The target is a YbaB/EbfC DNA-binding family protein.

Target sequence: MSSFGAETGSAQASRLEDLNRETRRIRTTMEGATGTAESSDGLVEATVGVYGELVDLVLDARIYRMPDAEVLAEQIRTVINDAHSKAQDAVRTKLTDLFPMDLDGPEEFAFEPFLRMAGRSTEGGAR

Starting binder: SEVERLEKKIEKLEKKLSKAIIEDKKTKEQIKIVFQIATVKIEKLRATVKEKGLSKRDYWKKLLDILIGAIAMVRMLMDPYLKQMLKNILQQ

Co-folded model of the target and the binder:
Amino acid sequence: MSSFGAETGSAQASRLEDLNRETRRIRTTMEGATGTAESSDGLVEATVGVYGELVDLVLDARIYRMPDAEVLAEQIRTVINDAHSKAQDAVRTKLTDLFPMDLDGPEEFAFEPFLRMAGRSTEGGAR
Amino acid sequence: SEVERLEKKIEKLEKKLSKAIIEDKKTKEQIKIVFQIATVKIEKLRATVKEKGLSKRDYWKKLLDILIGAIAMVRMLMDPYLKQMLKNILQQ
């Protein structure tokens, strides 16, 4: 069954609009991504968005017995930074999963190495 | 019969694979161009950060736009109807 005549400019325009709508939905999903990290002693837990915004910070009641506020501050900073890195990793993974070519395709077009290179260079430049 | 049905399915698959091989060479070249364009955009973004500074939020938002745009272009190239539309636009 051939439908060549029915696949004119109108059908192509509809497919392009569907692709654009999908792309906007993907962007919105990525912008909502978060990462969560916890200190090794369990006293600090943070959830951070992909843009670095602090979404949630949970402190265990045992922090009131800590003798050194600078140690707690360092733990909080470290956990926040770890959570942010996890949010970025989650986005990177989702972008790789959305790449339409299979991993058994030509390695010269692998999206994952390109994505790692782009991410690596951005960490050194952003404030 | 079921044998004839299977033979028709196999024949369809072989035609799709033959077309994919031919389109794959052109698609590979076009995907290289997509990555080259994205690389240039990232280099311009890095230059902007060095010259003017940029908040982490604005930098990541621009980077995400570049990466998602590259994925969308590759998806467009993998859709035979969108690929043909793109060819017609570029070649007239």

All structures and binding effects here are computed rather than measured, so they may be mistaken.

The first variant is V74F+L82M. The binder's V74, in helix 3, rests on target F99 and P100, and its L82, in helix 4, on target R15 and L16. My read on the prediction: probably no real difference in affinity. F74 also reaches target L103 and F111, while M82 keeps only R15. The changes may offset each other, or neither may matter much. The starting design remains the current lead.

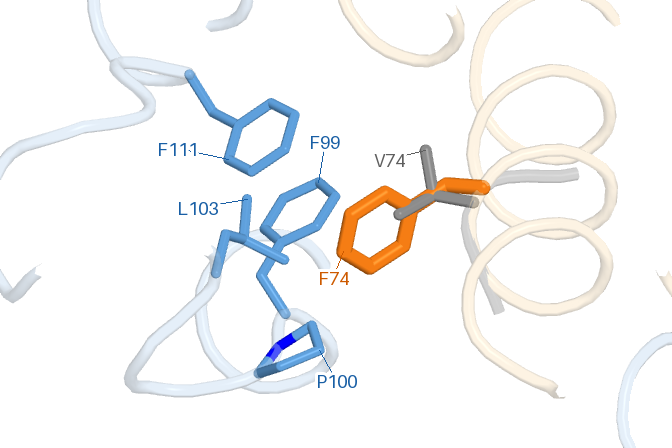
V74F beside target F99, P100, L103 and F111, with the old side chain gray, the new one orange and target residues blue. Dashes in these pictures mark polar contacts in a single prediction; only those that persist from model to model count as bonds in the text.

L82S alone removes the leucine that meets target R15 and L16. Relative to the current lead, it is predicted to bind about the same, and it is set aside. Serine only grazes target L19, which suggests that the leucine's packing is dispensable.

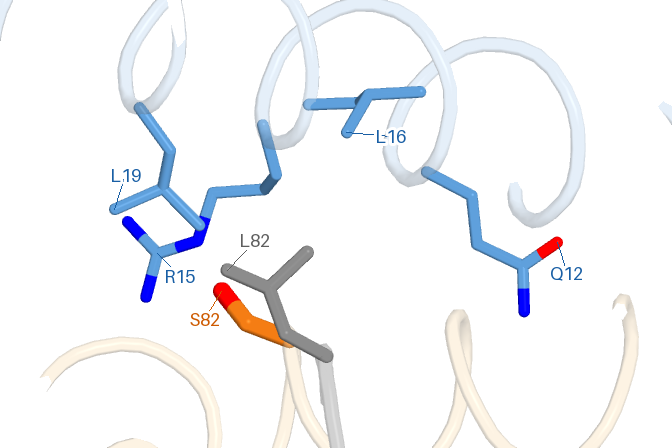
L82S with target Q12, R15, L16 and L19.

I68E places an acid in helix 3, where isoleucine lies against target R27. With I68E applied, predicted binding is reduced, and the mutation is dropped. The model finds no reliable pose. A salt bridge to the arginine might seem attractive, but this spot probably needs a nonpolar group against the arginine's hydrocarbon stem.

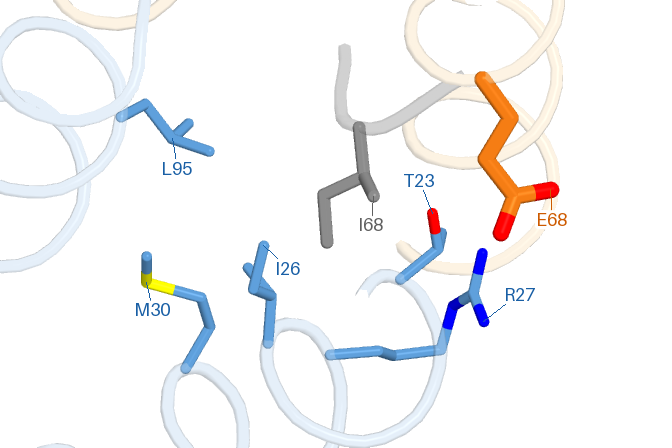
I68E laid onto the earlier pose, with target T23, I26, R27, M30 and L95.

W60Y changes the helix 3 tryptophan that touches target V50, Y51 and Q88. The way I see it, W60Y is a large predicted gain for binding, and it becomes the current lead. Tyrosine keeps the same partners, so its own contacts do not explain the gain. The binder shifts, however: its I68 meets target M30, and its I71 trades target F111 for L98 and F99. Perhaps the smaller aromatic ring lets the helix settle better.

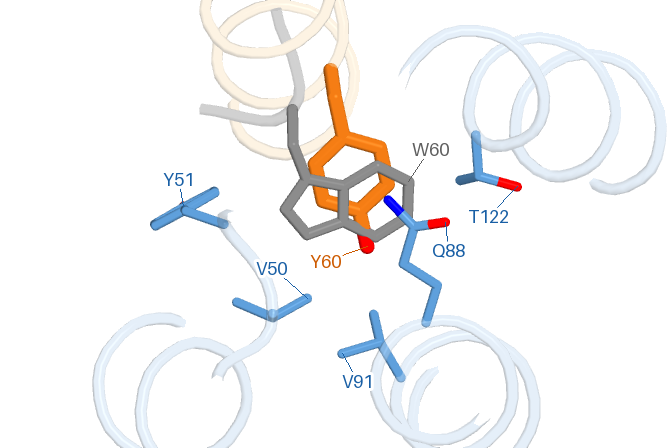
W60Y with target V50, Y51, Q88, V91 and T122.

I31S+R46K alters two helix 2 residues, neither now in steady contact with the target. The pair leaves the design an equally good binder in the model and is not kept. The pose moves, but S31 merely brushes target L103 and F109, and K46 target R120. Both positions seem peripheral in this pose.

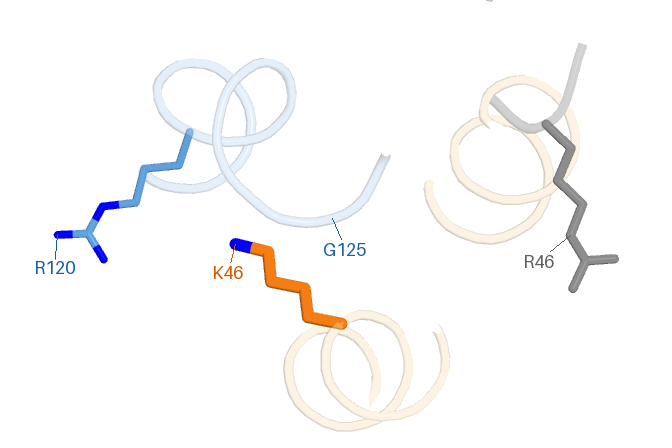
R46K near target R120 and G125, with the old binder laid onto the new pose.

K61E+L63K acts on helix 3, where K61 leans on target Y51 and L63 skims target M117, A118 and S121. When the pair is introduced, predicted binding improves, making this the current lead. E61 still meets target Y51, while K63 hydrogen-bonds to target Q88 and the backbone of A118 and R120. In the shifted pose, the binder's Y59 and Y60 also engage target T122. Lysine's reach and hydrogen-bonding tip offer a plausible explanation, though neither mutation is tested alone.

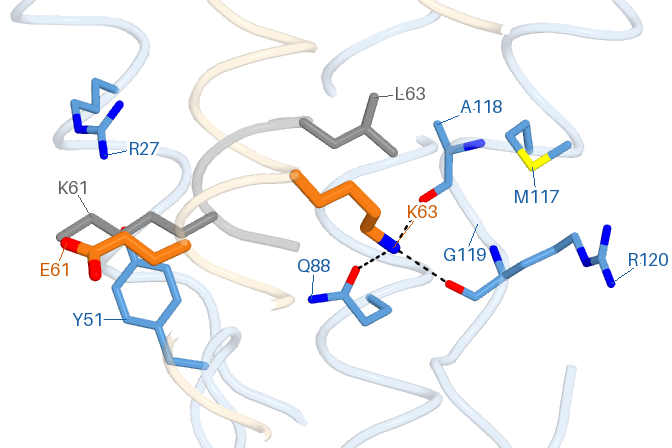
L63K and K61E with target R27, Y51, Q88 and M117 through R120.

In E43K+N88H, the binder's E43 in helix 2 is just within reach of target M117, and its N88 in helix 4 has no lasting partner. Here's my read: probably no real change in computed affinity, so the current lead stands. K43 packs against target M117 and H88 stays unengaged. Extra contact at this edge apparently adds little.

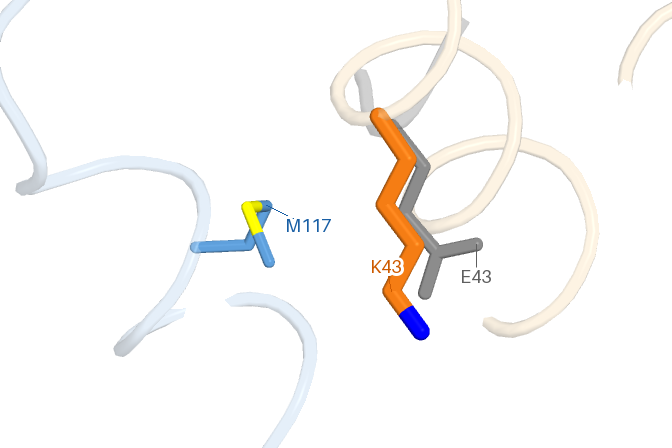
E43K beside target M117.

Next comes A38S+Y60L+L67Y. The binder's A38 touches target F114, and its L67 sits among target L95, F114 and A118. Its Y60 contacts target Y51, H84, Q88 and T122, hydrogen-bonding to the last one's backbone. Relative to the current lead, this variant is predicted to bind far worse and is discarded. No dependable pose emerges. Losing the ring at 60 or crowding the nonpolar site at 67 could be responsible, but the effects cannot be separated.

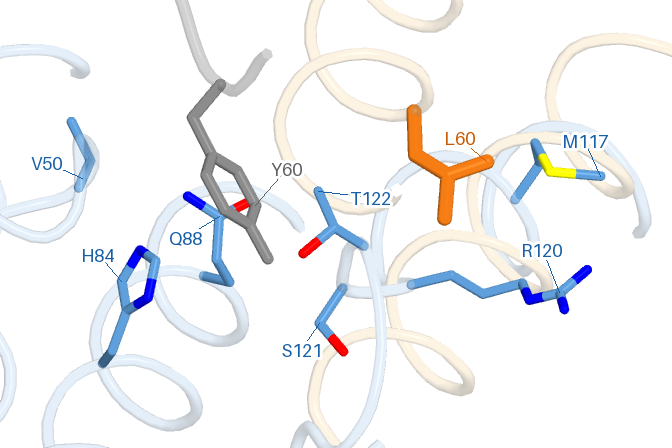
Y60L laid onto the earlier pose, with target V50, H84, Q88, M117 and R120 through T122.

F35W+R57E+L82W spans three helices. The binder's F35 nestles among target F99, L103, A110, F111 and F114, its R57 lies on target Y51, and its L82 meets target R15, L16 and L19. With these mutations applied, predicted binding is sharply reduced, and none is kept. The placement becomes uncertain. Tryptophan may overfill the cluster around position 35, although either other mutation could contribute.

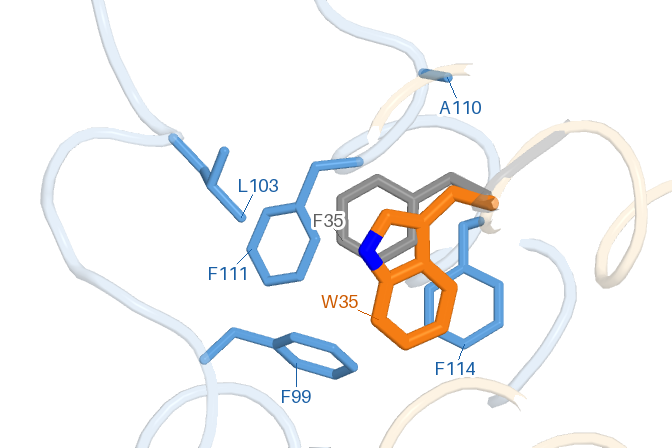
F35W laid onto the earlier pose, with target F99, L103, A110, F111 and F114.

K56Q+Y59F+Y60L focuses on the start of helix 3. The binder's K56 lightly touches target Y51, G52, N81 and H84, its Y59 rests on target T122, and its Y60 bridges target Y51, H84, Q88 and T122. As I see it, this is a large predicted loss, and the current lead stays. The pose shifts: Q56 only grazes target H84, F59 disengages, and L60 retains just target Y51. The binder's K63 also loses its bonds to target Q88 and R120. The tyrosines probably help organize this polar region.

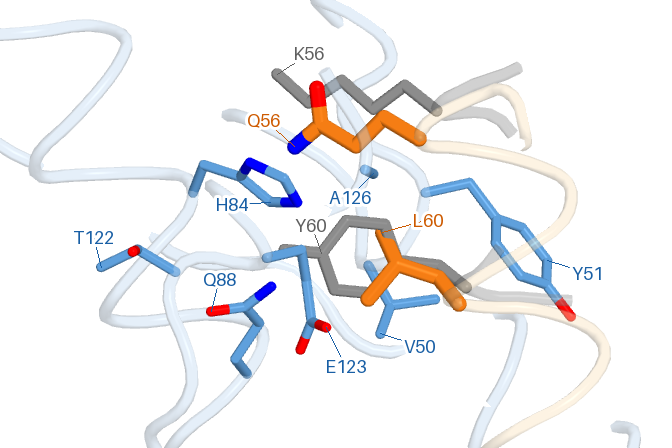
Y60L and K56Q with target V50, Y51, H84, Q88, T122, E123 and A126.

In K32L+I68M+A70S, the binder's K32 skims target A110, its I68 packs against target I26 and R27, and its A70 brushes target F99 and F114. The combination leaves predicted binding about as strong as before and is passed over. L32 settles on target E107 and A110, M68 adds target T23, and S70 remains marginal, while the binder's R75 and M76 lose target L19. Tolerance of methionine, unlike glutamate, fits a nonpolar preference at 68.

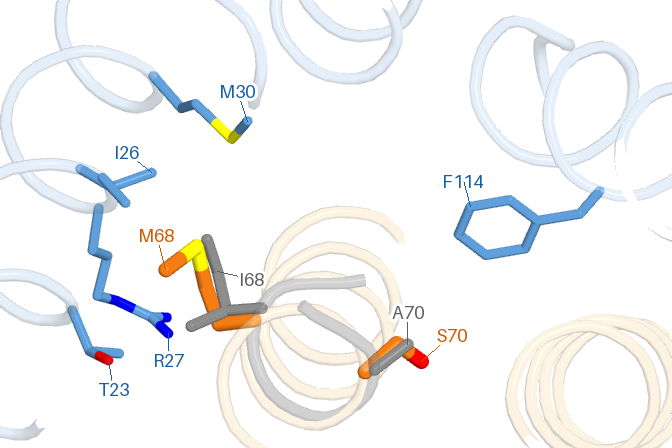
I68M and A70S with target T23, I26, R27, M30 and F114.

K63E+L82R changes the binder's lysine bonded to target Q88, A118 and R120, and its leucine on target R15, L16 and L19. When both are introduced, predicted binding declines steeply, so the variant is dropped. R82 forms a salt bridge with target E22, but E63 hardly reaches target M117, and the displaced binder's F35 loses target F114. Glutamate cannot donate hydrogen bonds to backbone carbonyls as lysine can. Since 82 tolerated methionine and serine earlier, K63E is the likelier cause, though this is unproven.

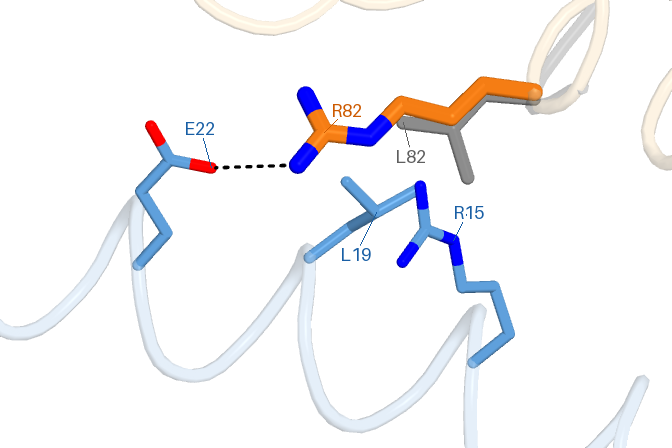
L82R with target R15, L19 and E22, the old binder laid onto the new pose.

I31R+L64F replaces the binder's I31, at the fringe of target L103, and its L64, which packs against target M30 and Y51. My read on this one: probably a loss in computed affinity, and it goes no further. R31 rests on target L103, and F64 adds target E31, V50 and V91. These richer contacts do not explain the loss. The ring may fit awkwardly, or the new charge may be unwelcome.

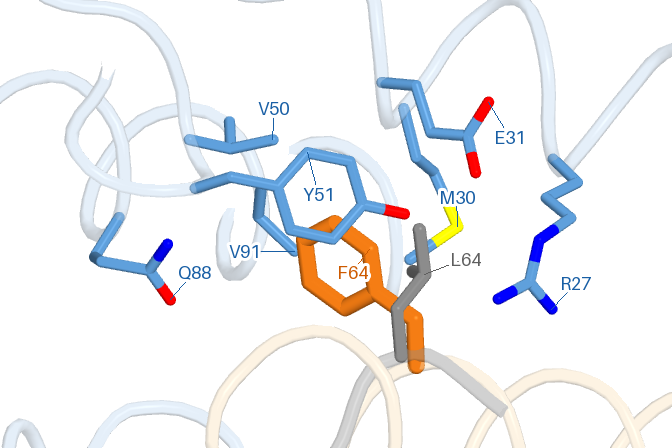
L64F with target R27, M30, E31, V50, Y51, Q88 and V91.

F35L+Y60L replaces two binder aromatics, one in the target's cluster around F99, F111 and F114, the other beside target Y51, H84 and Q88. Relative to the current lead, it is expected to bind far worse and is not kept. The model cannot place it with confidence. Every variant containing Y60L has fallen sharply, which implicates that mutation, but leucine may also underfill the site at 35.

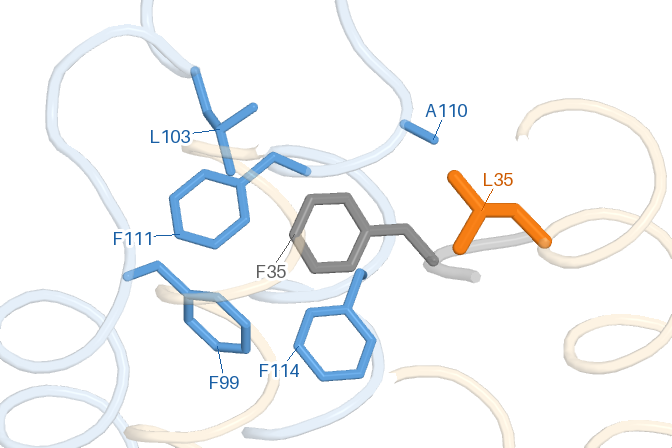
F35L laid onto the earlier pose, with target F99, L103, A110, F111 and F114.

R46E reverses a charge in helix 2. The binder's arginine now lies against the similarly charged target R120 and hydrogen-bonds to the backbone of target S121. With R46E applied, binding is presumably maintained, going by the model, and the current lead is unchanged. E46 forms a salt bridge with target R120, while the binder's K63 loses its bond to target Q88. That trade may cancel out, or an exposed ion pair may simply be worth little.

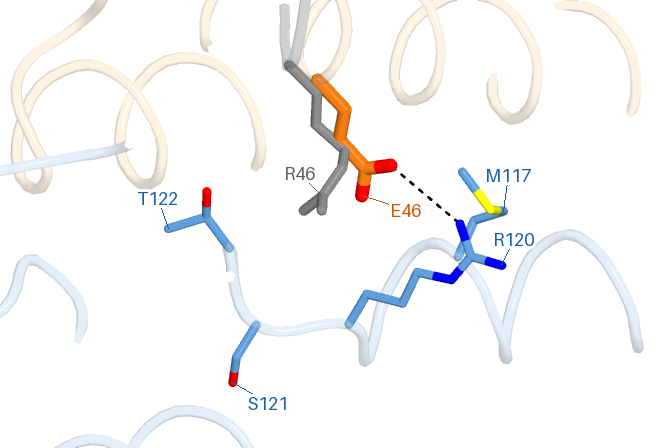
R46E with target M117, R120, S121 and T122.

F35I+E61K+R75K alters the binder's F35 in the target's aromatic cluster, its E61 on target Y51, and its R75, which touches target L19, pairs with E22 and bonds to the L98 backbone. The way I see it, this is a large predicted loss, and the variant is discarded. No trustworthy pose results. Isoleucine lacks phenylalanine's flat face, and lysine may not bridge partners as arginine does, but the blame cannot be assigned.

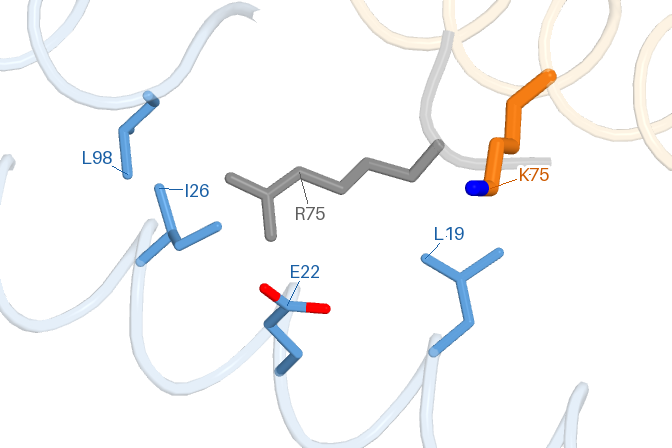
R75K laid onto the earlier pose, with target L19, E22, I26 and L98.

In A38S+R46I+I71V, the binder's A38 touches target F114, its R46 meets target R120 and S121, and its I71 packs against target I26, L95 and F99. The trio leaves the design a stronger binder by prediction, and it becomes the current lead. S38 keeps target F114, I46 lies on target R120, and V71 meets target L98 and F99, although the binder's Y60 loses its bond to target T122. Relieving charge repulsion is an incomplete explanation, since R46E did that without benefit. Nonpolar packing at 46 or a better fit at 71 may help, but no mutation is isolated.

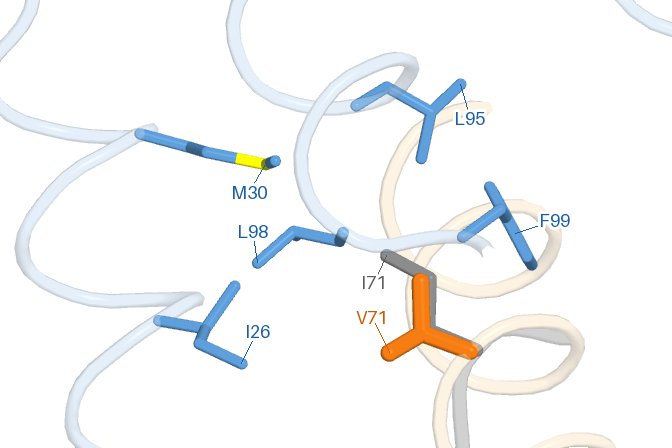
I71V with target I26, M30, L95, L98 and F99.

S38M lengthens the helix 2 side chain facing target F114. When it enters the current lead, predicted binding holds steady, so serine stays. M38 retains target F114 and helix 2 picks up target F109, while the binder's F35 loses target L103 and its K63 the bond to target Q88. Position 38 appears tolerant of size.

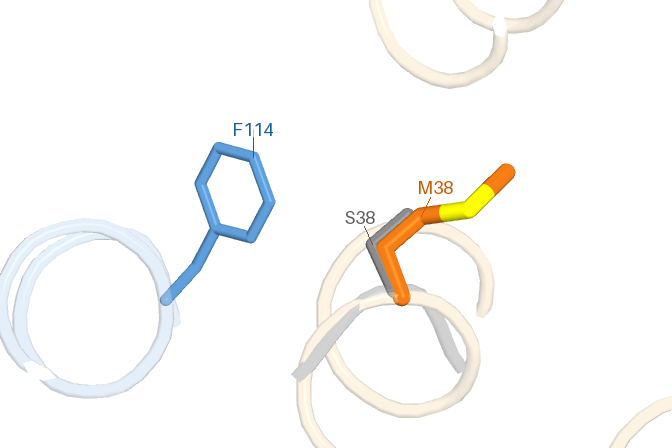
S38M beside target F114.

I42L reshapes the helix 2 residue resting on target M117. Here's my read: probably no real difference in predicted affinity, and isoleucine stays. L42 adds target F114 and A118, and helix 2 again gains target F109. Either branched side chain seems adequate.

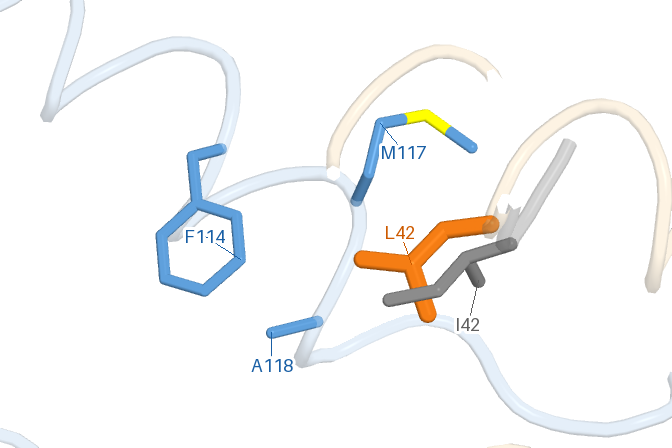
I42L with target F114, M117 and A118.

The best design overall carries A38S+R46I+W60Y+K61E+L63K+I71V. It has a confidently modelled interface and is predicted to bind far better than the start.

Final binder: SEVERLEKKIEKLEKKLSKAIIEDKKTKEQIKIVFQISTVKIEKLIATVKEKGLSKRDYYEKKLDILIGAVAMVRMLMDPYLKQMLKNILQQ

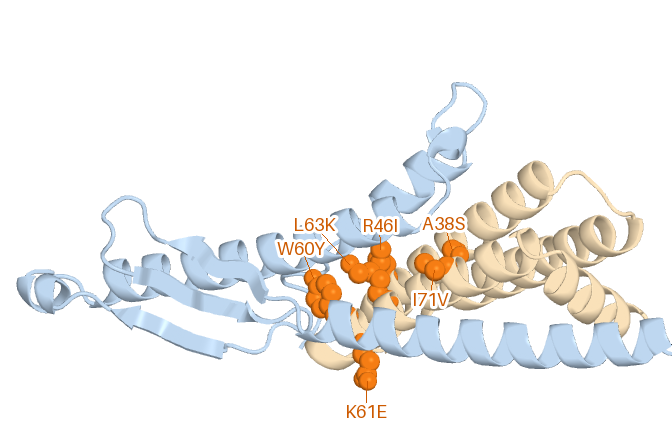
The final complex, with the target pale blue, the binder pale orange and side chains that differ from the start as orange spheres.

For this target, the predictions favor a nonpolar core with well-placed hydrogen bonds around it. The clearest preference is tyrosine at binder position 60, against target Y51, H84 and Q88. Evidence from combined mutations also supports lysine at 63, reaching target Q88 and nearby backbone, and phenylalanine at 35, among target F99, F111 and F114. Aliphatic binder residues at 64, 67, 68 and 71 cover target M30, L95, L98 and F99. The binder's D65, R75 and D79 pair with target R27, E22 and R15, though their individual value is untested. Binder positions 38, 42, 43, 46 and 82 allow some variety.

The predictions argue against an acid at binder position 68 and, less directly, against an acid at 63, leucine at 60, replacing F35, or aromatic bulk at 64 and 67. Added contacts and salt bridges often bring no predicted benefit, so the models favor side chains that fit while preserving the surrounding packing and hydrogen bonds.